# Shaping a minibinder against a HAD-IIB family hydrolase

The target is a HAD-IIB family hydrolase from Sharpea, and the sequence used here may be just one domain of it.

Target sequence: LANLMDFIVEENGTHFIDLHTNKETLTSKPVDSQQFANFYQKLSVVTTAAFFNEKGKPYGVGDRDVLDFFMAQAHAREVNKISLSQLMQHTFHKIVVAHYLADSKQLDQLVSQYLPHNLSATKSVNFLFEIQDADTSKSSGIQSYLDTQGIKMSEVVAFGDGDNDLSMIQDAGLGVAMKNAMNDVKKVANMITEDDANRNGVAKFIEKYFFHA

The binder is a miniprotein of 92 residues.

Starting sequence: SPNLYLILLAAIRTDDVGAYVRIPLVEEDEFVIARKLPNGGDDNILRYEIEVTYLGKREIGYVTIDASLSDEEKAGEFLRAIIEVFRRARDQ

This is the structural model for those sequences.
Amino acid sequence: LANLMDFIVEENGTHFIDLHTNKETLTSKPVDSQQFANFYQKLSVVTTAAFFNEKGKPYGVGDRDVLDFFMAQAHAREVNKISLSQLMQHTFHKIVVAHYLADSKQLDQLVSQYLPHNLSATKSVNFLFEIQDADTSKSSGIQSYLDTQGIKMSEVVAFGDGDNDLSMIQDAGLGVAMKNAMNDVKKVANMITEDDANRNGVAKFIEKYFFHA
Amino acid sequence: SPNLYLILLAAIRTDDVGAYVRIPLVEEDEFVIARKLPNGGDDNILRYEIEVTYLGKREIGYVTIDASLSDEEKAGEFLRAIIEVFRRARDQ
Repeated sequence: LANLMDFIVEENGTHFIDLHTNKETLTSKPVDSQQFANFYQKLSVVTTAAFFNEKGKPYGVGDRDVLDFFMAQAHAREVNKISLSQLMQHTFHKIVVAHYLADSKQLDQLVSQYLPHNLSATKSVNFLFEIQDADTSKSSGIQSYLDTQGIKMSEVVAFGDGDNDLSMIQDAGLGVAMKNAMNDVKKVANMITEDDANRNGVAKFIEKYFFHA
Repeated sequence: SPNLYLILLAAIRTDDVGAYVRIPLVEEDEFVIARKLPNGGDDNILRYEIEVTYLGKREIGYVTIDASLSDEEKAGEFLRAIIEVFRRARDQ
């Protein structure tokens, strides 16, 4: 049953899974690590930490108290603490900056002034903002990857929950909104998961609808 | 993750002395518990006990928050206090 739709896209179009091979691919453009490092130095007047995953392992720079707390809250026992200069030795498609709320206005100003235009910052919660390459479009980025593989978007099951998932959900062969998705996402989706958590909701949906006898 | 902010808002918005929220950390036996304390008759403040269990260590701290602050400002004071207690548990 899992073979009825051989390809899954999740995590805002950046995570592609081939169900035949169980091979996973990140499809977004990496963050320019030198540009990020230069930007992050401008934040030194404020206590922050920054962290990313590379090949399933967490890495972090910056304030140890902030880093260690947010890694523990994210259930990560091991975080590879590196210096800012070592950042160029790594590849990441998203990096998260954590900070105290009292500094939020000052950080907004520093981001506005110093973030390079080819990077974007998205604040998803009051304590964190996420930096990605600014050119990344969820549907167009995944479309380019699929083209290199000879896979049509109509052959893909796509999962999403935010406004930046709309085109991907609309264009997929089967577009699936997470239960906690925004109403606009739910309106364009073919189906909705029964659970809020992306990983659990996706897995449960696949099990229910693709593993029938 | 939006879960942390929502958990802090729940703690801020409860009126029930002794009510608590639990923020899981790495292992099942690692967590933050924040419990509402009596305000001693002072309706201008909120008081909480913060307990952190982490790396086999347990630390307890307290925070007093100005009740007139916005919910976002209250959550910020709460997070700062949590990280302070967490640091003490980590560093024991």

The site on the target includes a helix running from charged Arg64, Asp65 and Asp68 through nonpolar Phe69, Phe70 and Ala72 to Gln73. A loop carrying His75 and Arg77 follows it. Two other target segments, Tyr100 to Ala102 and Val125 to Leu128, complete the surface.

All structures and shifts in binding described here come from computation, with no experimental measurement. Each variant is built from the best design so far, the incumbent, and compared with it. Changes are always to the binder.

## The target helix and its neighbouring loops

The first variant has serine in place of Glu27 and glutamate in place of Val32. Its predicted engagement with the target fades sharply. Glu27, in a binder loop, forms a salt bridge with target Arg77, which the short, neutral serine hardly reaches. On strand 2, position 32 trades a glancing contact with target Phe69 for a hydrogen bond to Gln73. Losing the charge pair may be costly, as may putting a charge where valine was.

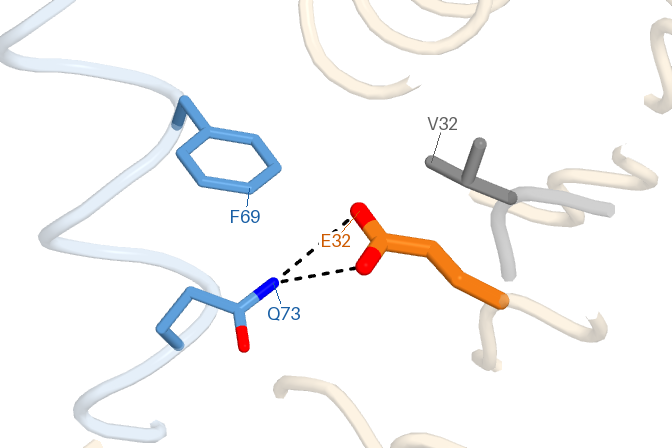
Glutamate in place of Val32, with the old side chain gray, the new one orange, and target Phe69 and Gln73 blue. Here and below, any dashes link polar atoms that lie close in one sampled model; the text goes by what most predictions agree on, which may be fewer bonds.

From what the model says, phenylalanine in place of Tyr5 with isoleucine in place of Leu55 likely diminishes binding. On helix 1, the new ring keeps tyrosine's contacts with target Asn126 and Phe127 and adds Leu101. However, loop residue 55 largely withdraws from target Arg77, and binder Leu79 leaves target Phe69. The lost packing may outweigh the gain.

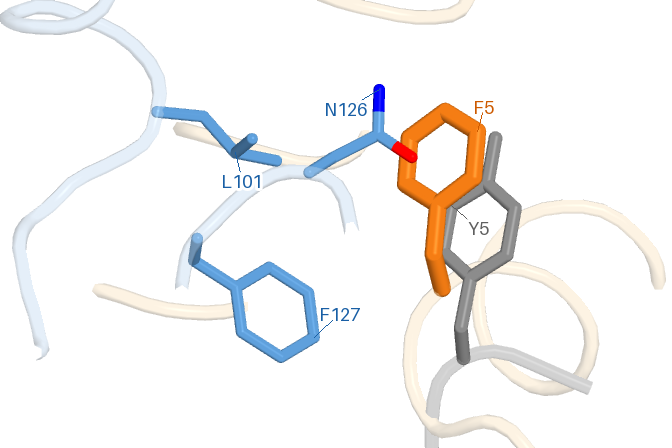
Phenylalanine in place of Tyr5, beside target Leu101, Asn126 and Phe127.

Introducing phenylalanine in place of Leu4, phenylalanine in place of Tyr54 and lysine in place of Ala75 is expected to lower binding greatly. Position 4, on helix 1, adds target Phe69 and Gln73 to its contacts with Phe70 and Phe127, while position 54, on strand 3, stays against target Ala72. Lys75, on helix 2, grazes target Leu101, Asn126 and Phe127, where alanine had no steady partner. These added contacts do not explain the decline, though crowding or an unpaired charge near nonpolar groups could.

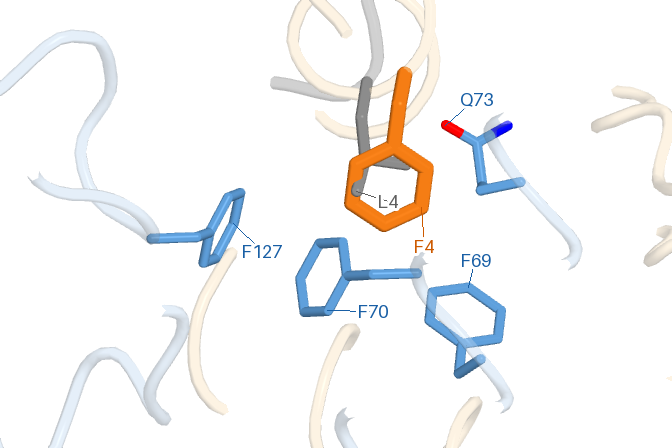
Phenylalanine in place of Leu4, with target Phe69, Phe70, Gln73 and Phe127.

Valine in place of Leu25 yields a much looser binder in the prediction. This loop leucine rests against target Ala72 and Gln73 and makes a backbone hydrogen bond to His75. With valine, the binder can no longer be placed reliably on the target. Because the change stands alone, we can assign the loss to it: valine is shorter and branches next to the backbone, so it probably misses the packing or distorts the loop.

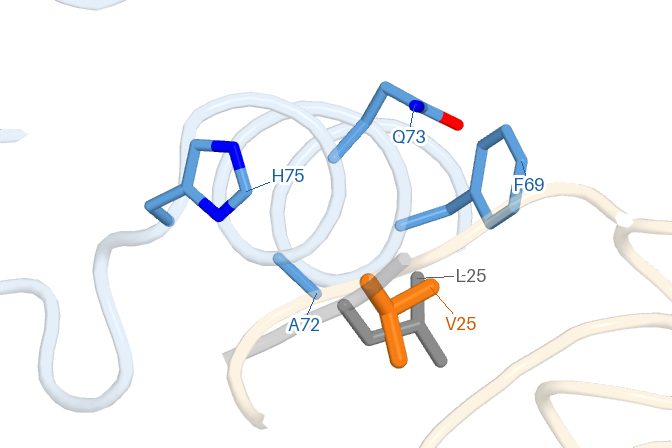
Valine in place of Leu25, with target Phe69, Ala72, Gln73 and His75.

## Around target Phe127 and the rim of the interface

If the binder takes leucine in place of Tyr5, aspartate in place of Glu27 and leucine in place of Phe78, predicted binding goes up. Position 5 keeps target Phe127 and exchanges polar Asn126 for Val125, a natural partner for leucine, although binder Leu4 loses its own contact with that ring. Asp27 is shorter than glutamate but preserves the salt bridge to target Arg77. Position 78, on helix 2, has no lasting target contact in either form. No single change can take the credit, and all three pass into the new incumbent.

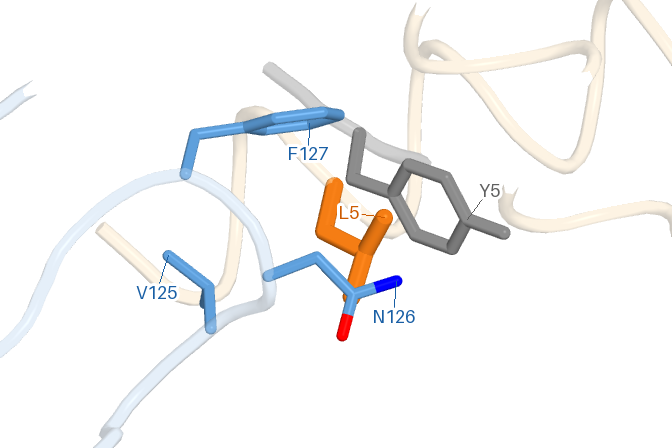
Leucine in place of Tyr5, beside target Val125, Asn126 and Phe127.

When you put aspartate in place of Val17 and arginine in place of Glu77, computed affinity falls. Loop position 17 stays clear of the target, while position 77, on helix 2, gives up its contact with target Leu101. The binder shifts: its Glu72 picks up target Leu101, but its Leu4 and Leu5 leave target Phe70 and Phe127, respectively. Changes at the margins can apparently disturb packing some distance away.

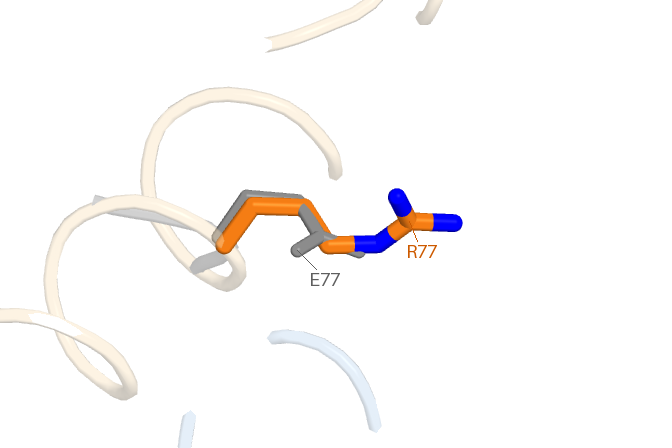
Arginine in place of Glu77, with the old binder laid onto the new pose and no target residue near enough to draw.

The next variant carries lysine in place of Ser1 and serine in place of Ile23. Its modelled engagement weakens greatly, and no dependable arrangement of the complex emerges. In the incumbent, terminal Ser1 only brushes target Gln73, Val125 and Leu128, and Ile23 only brushes that same glutamine. Such light contacts explain little. Ile23, on strand 1, may instead support the binder's own fold.

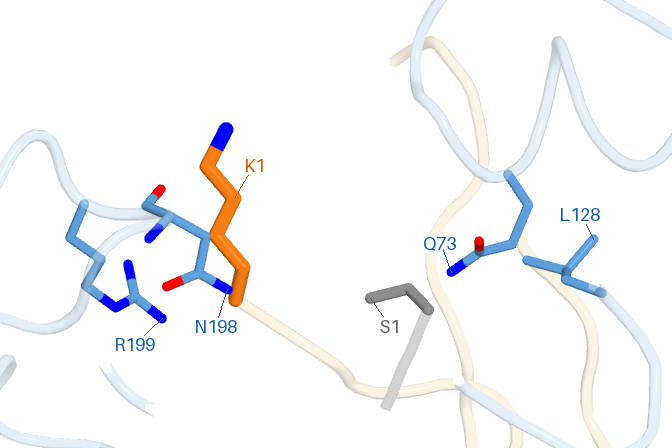
Lysine in place of Ser1, laid onto the earlier design's pose near target Gln73, Leu128, Asn198 and Arg199.

## The target's Arg77 and Tyr100 loops

According to the model, arginine in place of Glu30 with leucine in place of Arg80 likely diminishes binding severely. Loop residue Glu30 ordinarily pairs with target Arg77, and Arg80, on helix 2, lies against target Tyr100 and Leu101. The variant's position is too uncertain to read contacts from. Turning a salt bridge into a meeting of positive charges is a plausible cause, but shortening residue 80 may also contribute.

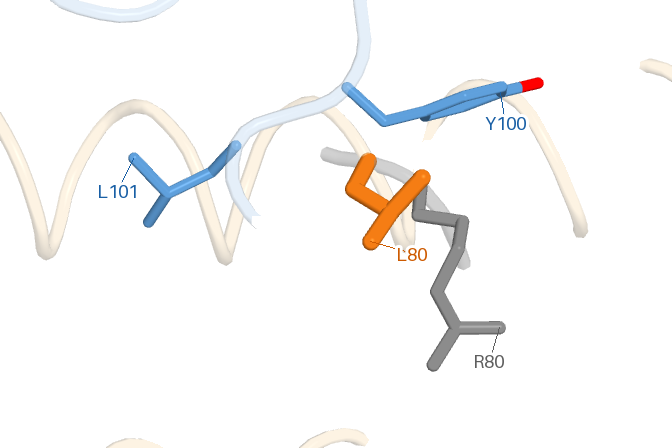
Leucine in place of Arg80, beside target Tyr100 and Leu101.

Introducing glutamine in place of Val26 and phenylalanine in place of Arg80 is predicted to lower binding steeply. Loop residue 26 keeps its backbone hydrogen bond with target Ala72 and gains one to His75, but stops packing against Ala72 and Arg77. Phe80 retains target Tyr100 and loses Leu101. Elsewhere, binder Leu25 gains target Gln73, while binder Leu5 and Leu79 leave target Phe127 and Tyr100, respectively. The added hydrogen bonding seems a poor exchange for so much packing.

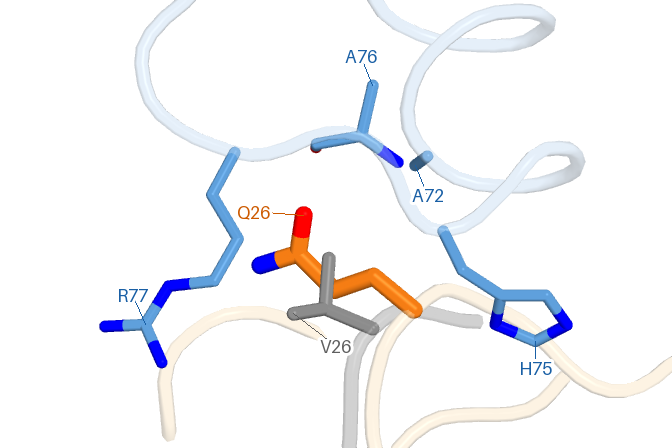
Glutamine in place of Val26, with target Ala72, His75, Ala76 and Arg77.

Isoleucine in place of Gly76 yields what is predicted to be a tighter binder. Glycine, on helix 2, has no side chain and scarcely meets target Leu101 and Phe127. Isoleucine settles against both, and against Tyr100 and Ala102 as well. Binder Leu79 and Ile83 lose contact with target Tyr100, but filling this largely nonpolar gap appears to be worth more. Replacing flexible glycine may also steady the helix. This variant becomes the incumbent.

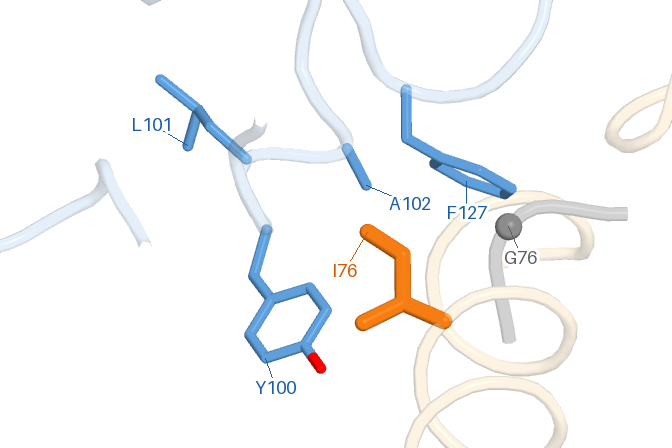
Isoleucine in place of Gly76, with target Tyr100, Leu101, Ala102 and Phe127.

## Along the binder's second helix and nearby loops

If threonine in place of Val26, tryptophan in place of Asp27 and histidine in place of Arg90 are applied together, modelled binding goes far down. In the incumbent, Val26 nestles against target Ala72, His75 and Arg77, and Asp27 pairs with that arginine. Arg90, on helix 2, forms salt bridges with target Asp65 and Asp68. The variant has no trustworthy placement, perhaps because neither tryptophan nor a mostly neutral histidine can sustain those charge pairs.

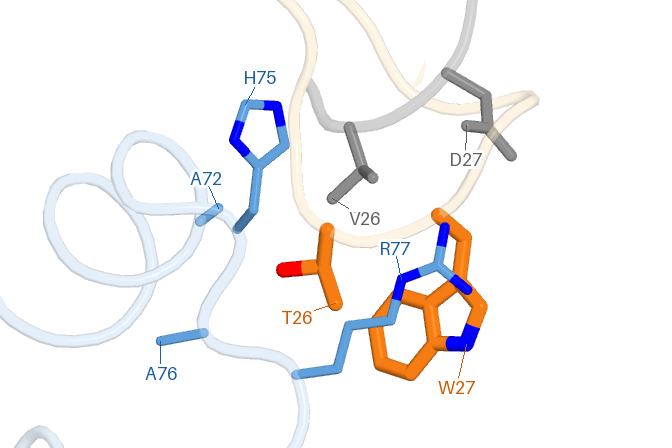
Threonine in place of Val26 and tryptophan in place of Asp27, with target Ala72, His75, Ala76 and Arg77.

When you put tyrosine in place of Phe86, predicted affinity falls dramatically. Phe86 projects from helix 2 onto target Asp68, Phe69 and Ala72. Tyrosine adds only a hydroxyl, yet that is enough to leave the binding geometry unresolved. We can infer a close fit around the ring, with no room for an extra polar group or no partner to satisfy it.

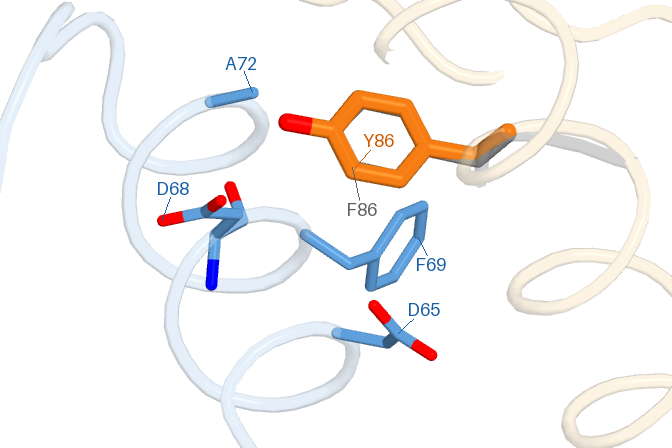
Tyrosine in place of Phe86, laid onto the earlier design's pose beside target Asp65, Asp68, Phe69 and Ala72.

The model suggests that phenylalanine in place of Ala75 with serine in place of Ile76 diminishes binding. Where alanine just reaches target Phe127, Phe75 presses against it and Leu101. Ser76 keeps target Tyr100 and hydrogen-bonds to the backbone of Leu101 and Ala102, but surrenders the rest of isoleucine's packing. Binder Glu72 also gains target Leu101, and binder Leu79 and Ile83 regain target Tyr100. These additions may fail to replace the nonpolar bulk at 76, or the ring at 75 may be too large.

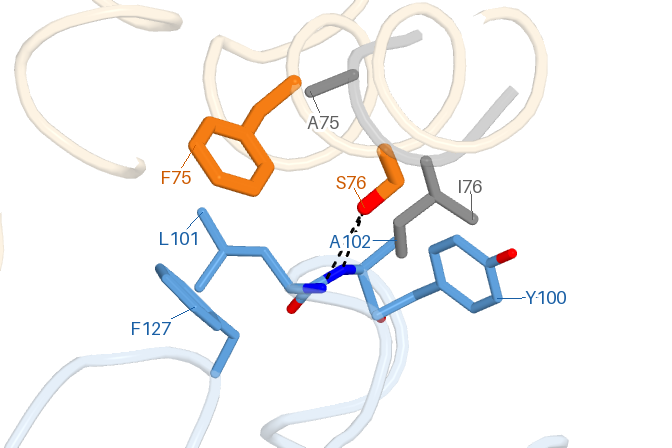
Serine in place of Ile76 and phenylalanine in place of Ala75, with target Tyr100, Leu101, Ala102 and Phe127.

With glutamine in place of Tyr54 and methionine in place of Glu72, the variant's computed engagement drops a long way. The incumbent's Tyr54 covers target Ala72, whereas its Glu72, on helix 2, only skims target Ala102. The new complex is too ill defined to show what replaces these contacts. Removing the ring is a reasonable suspect, although the two changes cannot be separated.

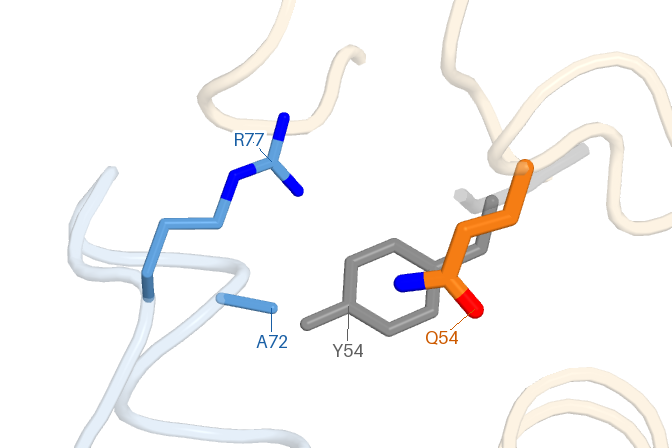
Glutamine in place of Tyr54, laid onto the earlier design's pose near target Ala72 and Arg77.

Introducing leucine in place of Val26, leucine in place of Glu30 and methionine in place of Leu79 is expected to lower binding drastically. No convincing docked structure results. Leucine may crowd the spot where valine meets target Ala72, His75 and Arg77, and at position 30 it cannot form the salt bridge to that arginine. On helix 2, flexible methionine replaces a leucine that spans target Phe69 and Phe127. Any of these could contribute.

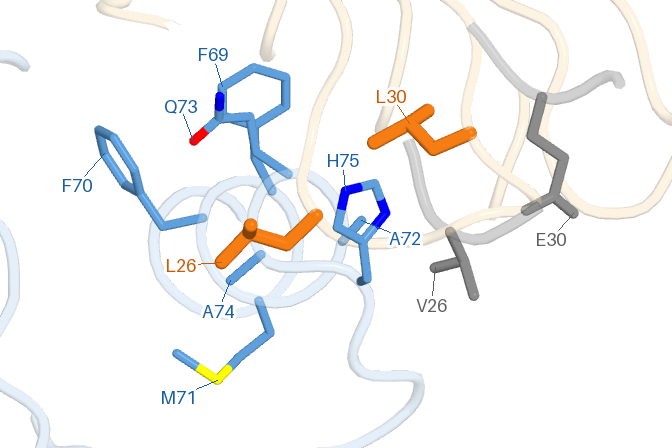
Leucine in place of both Val26 and Glu30, laid onto the earlier design's pose along target Phe69 through His75.

## Target Asn126, Phe127 and the charged end of the helix

Threonine in place of Ala75 with aspartate in place of Glu84 yields a tighter binder in the model. Position 75 goes from a faint touch on target Phe127 to a hydrogen bond with Asn126. Position 84, also on helix 2, has no steady target partner before or after. Binder Glu72 gains a backbone hydrogen bond to target Asn126, and binder Leu4 gains packing on target Gname73. A small hydroxyl-bearing side chain suits asparagine's amide, which offers an explanation, though neither change is tested alone. Both enter the incumbent.

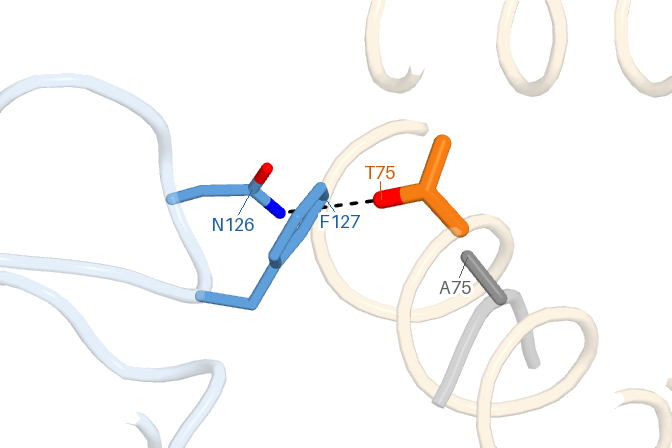
Threonine in place of Ala75, beside target Asn126 and Phe127.

If the binder receives lysine in place of Leu8 and leucine in place of Asp91, predicted binding goes down sharply. Leu8, on helix 1, leans on target Phe127, and Asp91, at the end of helix 2, makes a salt bridge with target Arg64. The variant puts a charge at the nonpolar contact and a nonpolar group at the charged one. Either mismatch could explain why it finds no clear seat on the target.

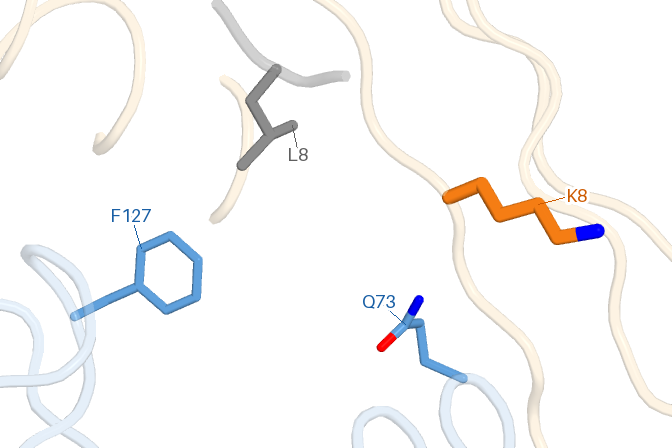
Lysine in place of Leu8, laid onto the earlier design's pose near target Gln73 and Phe127.

When you put threonine in place of Leu5, tyrosine in place of Glu73 and tyrosine in place of Arg90, computed affinity plunges. The incumbent sets Leu5 against target Val125 and Phe127, Glu73 of helix 2 against target Ala102, and Arg90 against target Asp65 and Asp68. The variant's orientation is uncertain, so we reason from chemistry: threonine offers less nonpolar surface, and tyrosine adds bulk at 73 and removes the positive charge at 90.

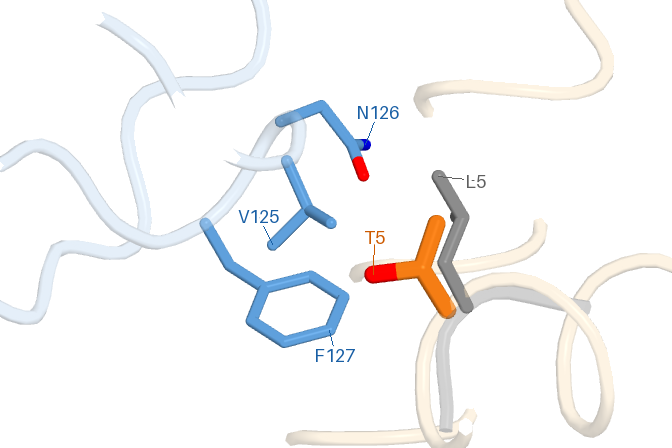
Threonine in place of Leu5, laid onto the earlier design's pose beside target Val125, Asn126 and Phe127.

## The interface as a whole

The best design has leucine in place of Tyr5, aspartate in place of Glu27, threonine in place of Ala75, isoleucine in place of Gly76, leucine in place of Phe78 and aspartate in place of Glu84. It is predicted to bind far better than the starting design, and its interface is modelled with confidence.

Final sequence: SPNLLLILLAAIRTDDVGAYVRIPLVDEDEFVIARKLPNGGDDNILRYEIEVTYLGKREIGYVTIDASLSDEEKTIELLRAIIDVFRRARDQ

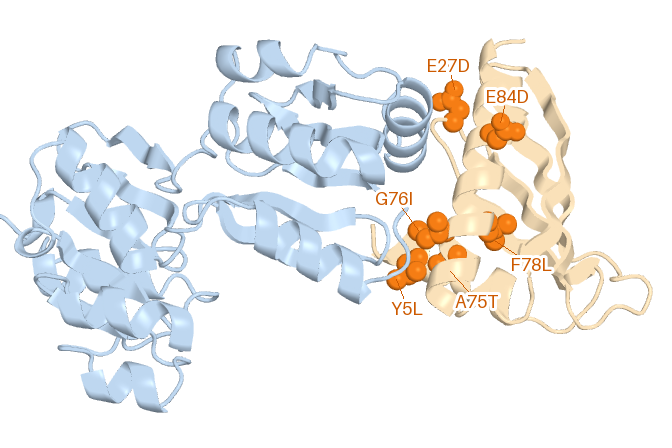
The whole final complex, with the target pale blue, the binder pale orange, and side chains that differ from the start as orange spheres.

The predictions favor a closely fitted nonpolar centre. Binder leucines at 4, 5, 8 and 79 gather around target Phe127, and Ile76 fills the space by target Tyr100 and Ala102. Binder Leu25, Val26, Tyr54 and Phe86 surround target Ala72. The evidence is cleanest for leucine at 25, isoleucine at 76 and phenylalanine at 86, since each position is changed on its own.

Around that centre, they favor matched polar groups, though this rests on combined changes. Acidic binder residues at 27 and 30 meet target Arg77, arginine at 90 meets target Asp65 and Asp68, aspartate at 91 meets target Arg64, and threonine at 75 meets target Asn126. The predictions argue against breaking these salt bridges, putting polar or charged groups at the nonpolar contacts, and assuming that a similar side chain is a safe substitute at binder positions 25 and 86.